# Fitting a minibinder to a DinB family protein

The surface this binder covers is largely helical: a long stretch of aromatic and polar side chains, flanked by the target's N-terminal helix and a loop. The target is a DinB family protein from Chitinophaga, and the binder has 81 residues in two helices.

Target sequence: MATNLVNGIADLLNRDIEKLKEEINAYEDETKLWQLSGTVANSAGTLCLHLTGSLNHFIGAVLGKTGFVRDRESEFSLRNIPKAKMLADLEQTRVTVATTLAGLQDADLFETFPVKFQSKDVQTFWFLSHILTHVSYHLGQVNYHRRMS

Starting binder: QDEDDDDEELQELFLAAMERVEEQMQKLAQEEMKKGGVSAEGEEEAFSEASDKEFEKFFKKAQKLLKSAEEEALKKSHHHH

In silico complex, binder last:
């Protein structure tokens, strides 16, 4: 069974999660992970929690049946999570993503994703590609936030 | 085999397309942050508009290759009846 598309997605997600770990780790003063200035709506800390929750939900729970229960509101309300815990949770997320995608074949990408996105059915391949763009968008925000801090 | 070569080509094309899309998304995010950023709801709206535009350009090529891979998978399934 062909797995080249799934492996490509898995490689990109792994790279992007590693980049996020690098960005978070680069905060020498970890209190700055939670700093807001100007009109910035979300700190790097919040964005990290958001990406962690999103990946564990859509890939872990929905595709991988991990039993993860997402609390999206807490992603935006929690503050001052220790950097070491954030990095550990990112590593666990990386492993969950890799393990889940290793259980898929390219044919699975052609199926309808098990939950709706914006009230519509979407193909699994499309949705995983969308997750990649979503992670990349927030990586750009985290990088800029770090440079501001 | 020729099928293995097609799968490898499809993977390479997908990776190249997504690399370009990801670069554009990171640039968009940085440009929006330069302007002071947006609210959480404003971020979703801006992201969705840019993502749809970039997806249309690049995802069409990837979808053509995905359709070819799906057809090959169906052929393999029929050979195993």
């Amino acid at each position: 069974m062909a797995t080249n598309l799934v492996n490509g997605i898995a490689d990109l997600l792994n790279r992007d999660i590693e980049k996020l770990k690098e960005e978070i780790n680069a905060y020498e003063d970890e209190t700055k992970l939670w700093q807001l200035s100007g009109t910035v709506a979300n700190s790097a800390g919040t964005l990290c929690l958001h990406l962690t929750g999103s990946l564990n939900h859509f890939i872990g729970a929905v595709l991988g049946k991990t039993g993860f229960v997402r609390d999206r509101e807490s992603e935006f309300s929690l503050r001052n999570i220790p950097k070491a815990k954030m990095l550990a949770d990112l590593e666990q997320t990386r492993v969950t993503v890799a393990t889940t995608l290793a259980g898929l074949q390219d044919a699975d990408l052609f199926e309808t994703f098990p939950v709706k996105f914006q009230s519509k059915d979407v193909q699994t391949f499309w949705f995983l590609s969308h997750i990649l763009t979503h992670v990349s968008y927030h990586l750009g925000q985290v990088n800029y936030h770090r440079r501001m801090s | 085999q020729d099928e293995d070569d097609d799968d490898e080509e499809l993977q390479e094309l997908f990776l190249a397309a997504m690399e370009r899309v990801e670069e554009q998304m990171q640039k968009l995010a940085q440009e929006e942050m330069k302007k002071g950023g947006v609210s959480a709801e404003g971020e979703e709206e801006a992201f969705s508009e840019a993502s749809d535009k970039e997806f249309e350009k690049f995802f069409k090529k990837a979808q053509k290759l995905l359709k070819s891979a799906e057809e090959e998978a169906l052929k393999k399934s029929h050979h195993h009846h």

Every structure and binding verdict here comes from computation, not experiment. Each step mutates the reference, the best design so far, and is compared with it. Mutations are always in the binder, and the partners they contact belong to the target.

## Around the target's Tyr137

Problem: What does Met25Phe+Ala29Glu do?

Solution: The predicted effect is strongly negative. Met25 lies against target Thr133, Ser136 and Tyr137, and Ala29 against Tyr137, Gly140 and Gln141. The mutant cannot be placed reliably. Crowding is plausible, but neither mutation can be singled out.

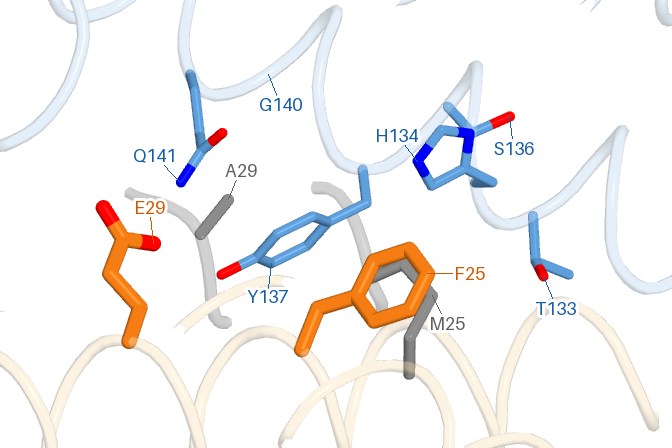
Met25Phe+Ala29Glu near target Thr133, Tyr137 and Gly140, with old side chains gray, new ones orange and target residues blue. Throughout, dashed lines are the polar contacts of just the one model drawn; a bond that most other predictions lack is treated as absent in the text.

Problem: How does Glu32Asp+Ala40Ile fare?

Solution: The pair is predicted to be highly beneficial and becomes the reference. Glu32 only grazes target Tyr137, whereas the shorter Asp hydrogen-bonds to it. Ala40 makes little contact, while Ile reaches Asn42, His50, Phe76 and His138, and its backbone bonds to Arg72. The pose also shifts, so the credit cannot be divided.

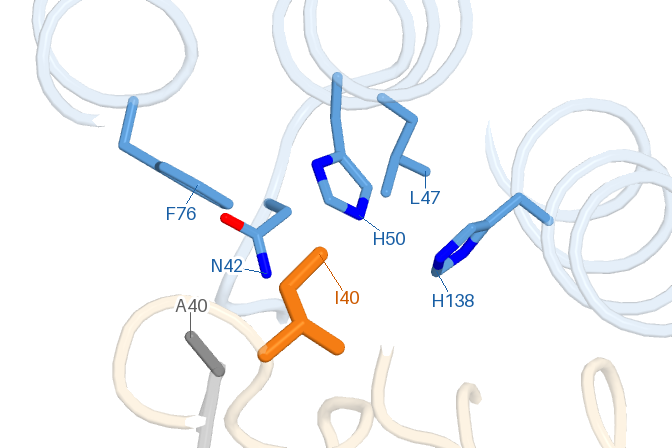
Ala40Ile beside target Asn42, His50, Phe76 and His138.

Problem: What about Asp32Glu+Glu43Asp?

Solution: This pair is predicted to be deleterious. Position 32 gives up its hydrogen bond to target Tyr137. Position 43 trades a backbone bond with Arg72 for bonds to Tyr137 and Gln141, which apparently do not make up for the losses.

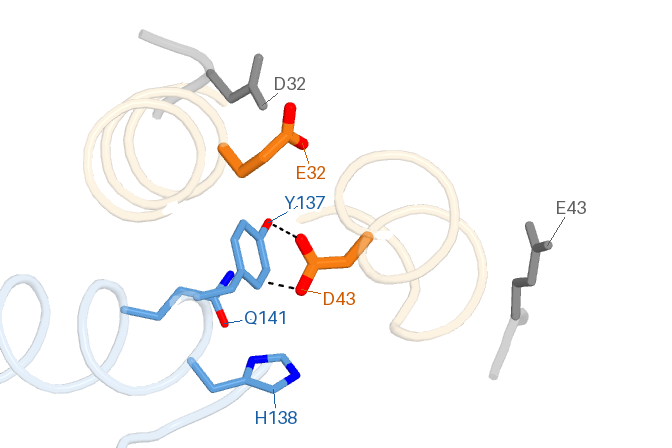
Glu43Asp+Asp32Glu near target Tyr137 and Gln141, with the old binder overlaid on the new pose.

## Along the target helix from Trp126 to Gly140

Problem: What happens with Phe55Leu, in the second helix?

Solution: The predicted effect is positive, and Leu55 is carried forward. Both side chains touch target Trp126, Ser129, His130 and Thr133. The smaller leucine may let the helices settle better, since binder Leu10, Leu28 and Ala29 gain contacts, although others are lost.

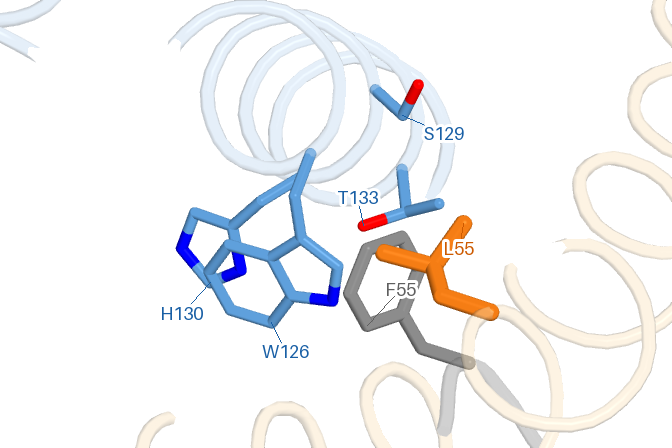
Phe55Leu against target Trp126, Ser129, His130 and Thr133.

Problem: How does Gln26Asn compare?

Solution: It is predicted to be deleterious. Gln26 hydrogen-bonds to target Ser136 and rests against Gly140. Asparagine has the same amide but is one carbon shorter, seemingly too short, and only brushes Gly140.

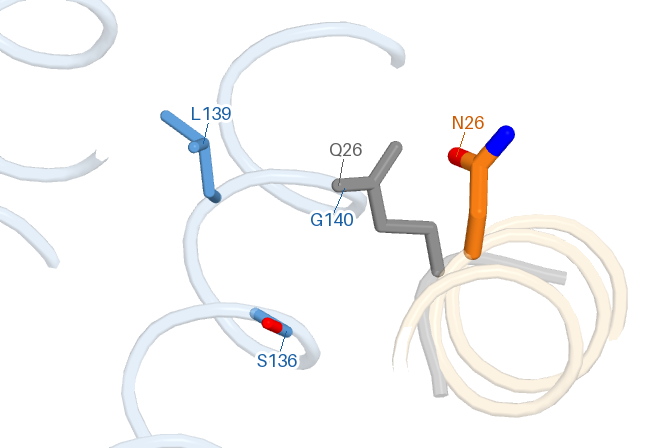
Gln26Asn near target Ser136 and Gly140.

Problem: What follows from Met25Ala?

Solution: The predicted effect is strongly negative. Methionine spans target Thr133, Ser136 and Tyr137, while alanine keeps only Tyr137, probably leaving a gap in the interface.

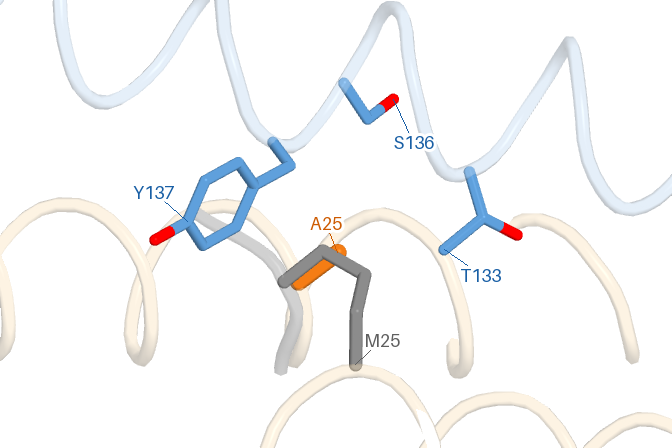
Met25Ala facing target Thr133, Ser136 and Tyr137.

Problem: Does Leu55Ile make a difference?

Solution: It is predicted to be highly deleterious. The target partners stay the same, so they do not explain the drop. Isoleucine branches closer to the backbone than leucine or phenylalanine, which may fit poorly here. Binder Ser51 also loses its hydrogen bond to Thr133.

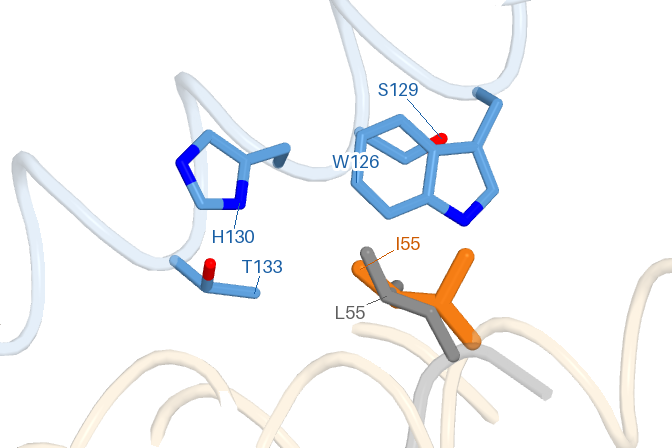
Leu55Ile against target Trp126, Ser129, His130 and Thr133.

Problem: And Asp32Ile+Leu55Ser?

Solution: Together they have a large negative predicted effect. Ile32 still touches target Tyr137 but cannot hydrogen-bond to it. Small, polar Ser55 retains only a faint contact with Trp126 from the patch leucine covers. Either loss could be responsible.

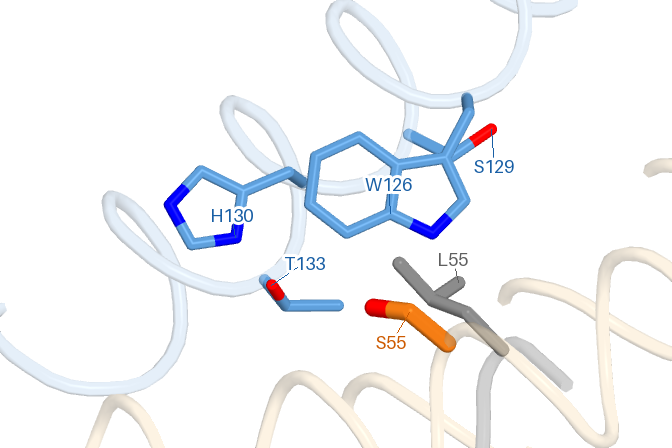
Leu55Ser near target Trp126, Ser129, His130 and Thr133.

Problem: What does Phe47Arg bring?

Solution: The predicted effect is sharply negative. Phenylalanine sits among target His130, Thr133, His134 and Tyr137, and arginine keeps only the last two. A flat, nonpolar ring probably suits these aromatic neighbors better than a flexible, charged chain.

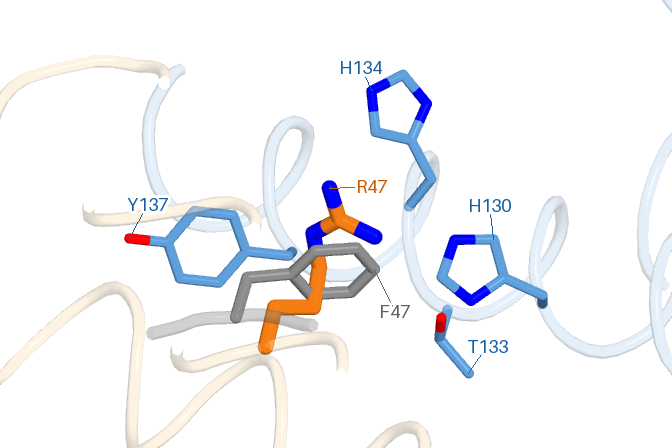
Phe47Arg among target His130, Thr133, His134 and Tyr137.

## Phe125 and the rim of the site

Problem: How does Phe58Gln turn out?

Solution: It is predicted to be strongly deleterious. Phe58 leans on target Phe125, while glutamine finds no lasting partner, suggesting that this nonpolar contact matters.

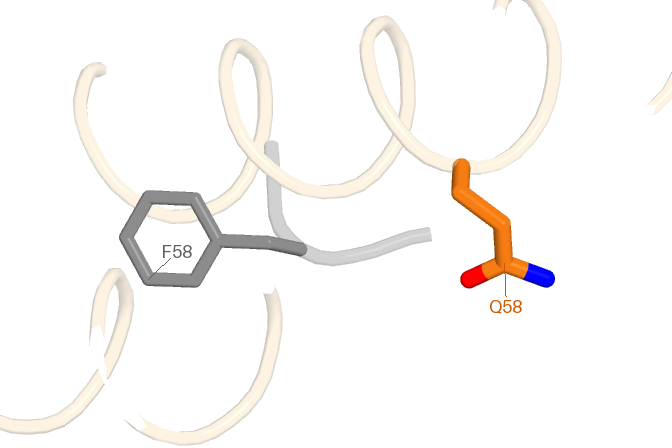
Phe58Gln, with the old binder overlaid on the new pose and no target residue close enough to draw.

Problem: What is the effect of Asp7Gln, near the binder's N-terminus?

Solution: The predicted effect is large and negative. Asp7 sits near the like-charged target Asp106, and glutamine removes that pairing and touches Ala2. These local changes do not explain the result, though distant hydrogen bonds from binder Glu43 and Glu44 are lost.

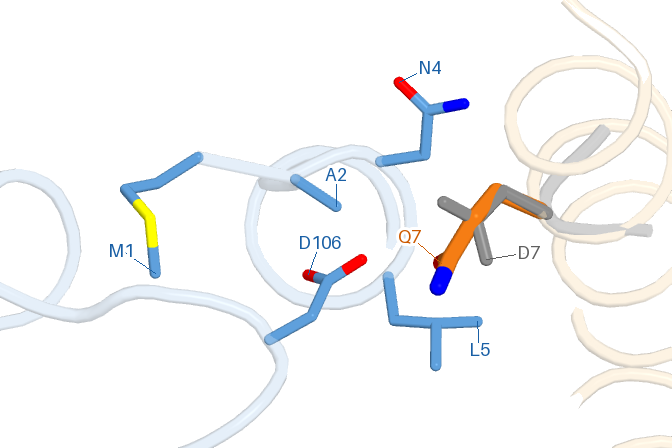
Asp7Gln near target Ala2, Asn4 and Asp106.

Problem: What comes of Glu70Ala?

Solution: It is predicted to be highly deleterious. Glu70 rests against target Phe110, perhaps through the nonpolar stem of its side chain, and alanine makes no stable contact.

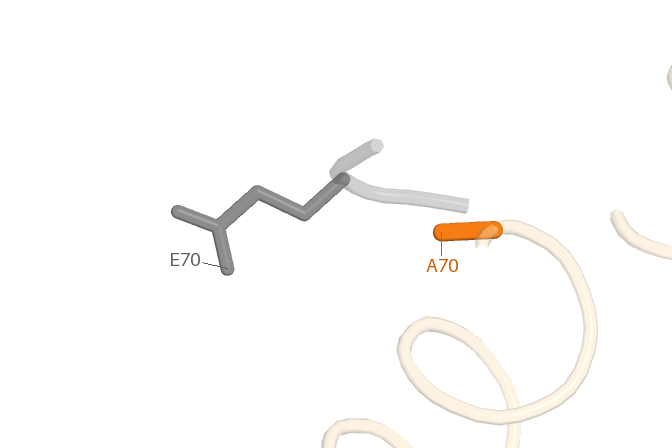
Glu70Ala, with the old binder overlaid on the new pose and no target residue within drawing range.

## The target's histidines and neighboring loop

Problem: What about Phe47Glu+Glu70Ala?

Solution: The predicted effect is strongly negative. Glu47 merely skims target His130, leaving the ring's site uncovered, and Ala70 again misses Phe110. Glu70Ala is costly alone, so the share of Phe47Glu is unknown.

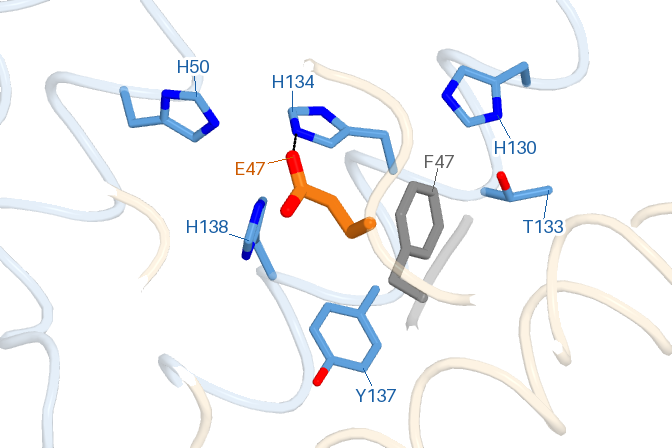
Phe47Glu near target His130, Thr133, His134 and Tyr137.

Problem: How does Lys35Glu+Phe47Met perform?

Solution: The pair is predicted to be very deleterious. Position 35 loses a marginal contact with target Thr39. Met47 is nonpolar, yet like arginine it reaches only His134 and Tyr137. That hints at a need for the ring's shape, although the charge reversal at 35 may contribute.

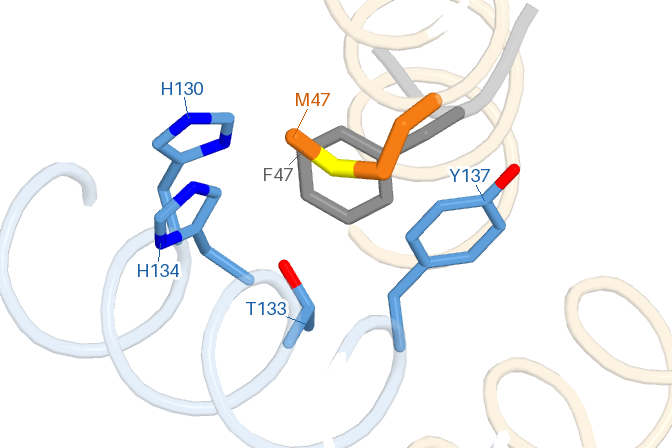
Phe47Met among target His130, Thr133, His134 and Tyr137.

Problem: What does Ala29Gly do?

Solution: It is predicted to be beneficial and joins the reference. Without the methyl group, contact with target Tyr137, Gly140 and Gln141 becomes slight. However, binder Met33 now reaches Met148, and the Lys35 backbone bonds to Thr39 as Met33's bond there disappears. The extra room may allow a better seating, despite glycine's usual cost to a helix.

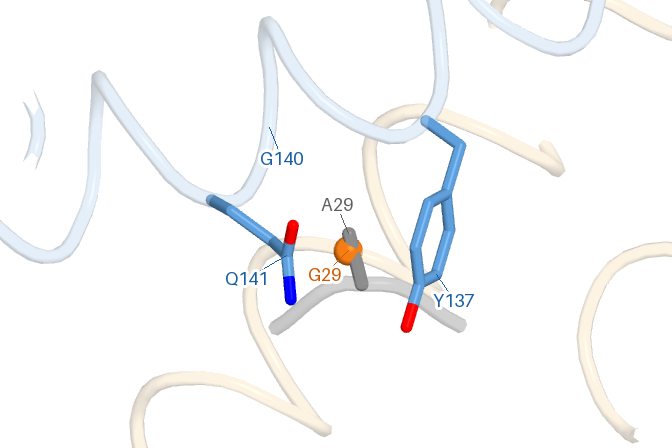
Ala29Gly opposite target Tyr137, Gly140 and Gln141.

Problem: How does Ser51Val fare?

Solution: The predicted effect is strongly negative. Serine hydrogen-bonds to target Thr133, while valine can only press against it and His130. Binder Leu55 also loses touch with Thr133, so both the missing hydroxyl and the added bulk may count.

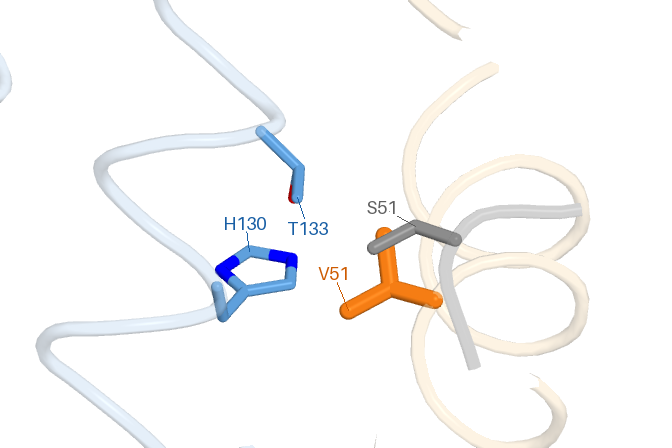
Ser51Val beside target His130 and Thr133.

Problem: And Lys35Ala?

Solution: It is predicted to be neutral, and the reference stays. The backbone hydrogen bond to target Thr39 fades to a light touch, suggesting that neither this bond nor the lysine side chain contributes much.

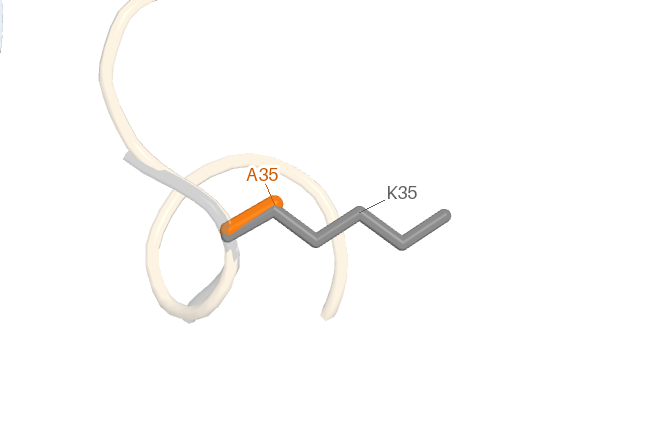
Lys35Ala, with no target residue near enough to draw.

## What the target asks of a binder

The best design carries Ala29Gly+Glu32Asp+Ala40Ile+Phe55Leu. It is predicted to bind far better than the start, with a confidently modelled interface.

Final binder: QDEDDDDEELQELFLAAMERVEEQMQKLGQEDMKKGGVSIEGEEEAFSEASDKELEKFFKKAQKLLKSAEEEALKKSHHHH

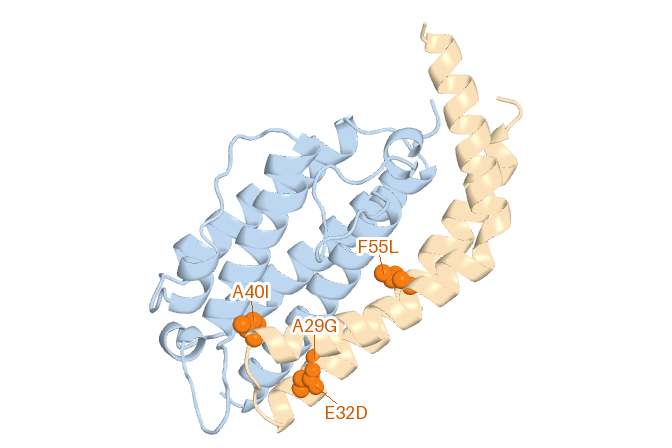
The final complex, with the target pale blue, the binder pale orange and the mutated side chains as orange spheres.

The predictions favor a well-fitted nonpolar core along the target's long helix: a long side chain at binder Met25, a ring at Phe47, leucine at 55, and Phe58 against target Phe125. Around it they favor glycine at 29, and Gln26 and Ser51 for hydrogen bonds to target Ser136 and Thr133. Asp32, bonded to target Tyr137, and Ile40, against Phe76, are favored as a pair. At the rim, Glu70 and Asp7 are worth keeping, the latter for unclear reasons, while position 35 tolerates alanine.

They disfavor shortening 25, 26 or 70, placing charged or polar groups at 47 or 58, and branching close to the backbone at 51 or 55. On this surface, even a swap between similar side chains can change predicted binding sharply.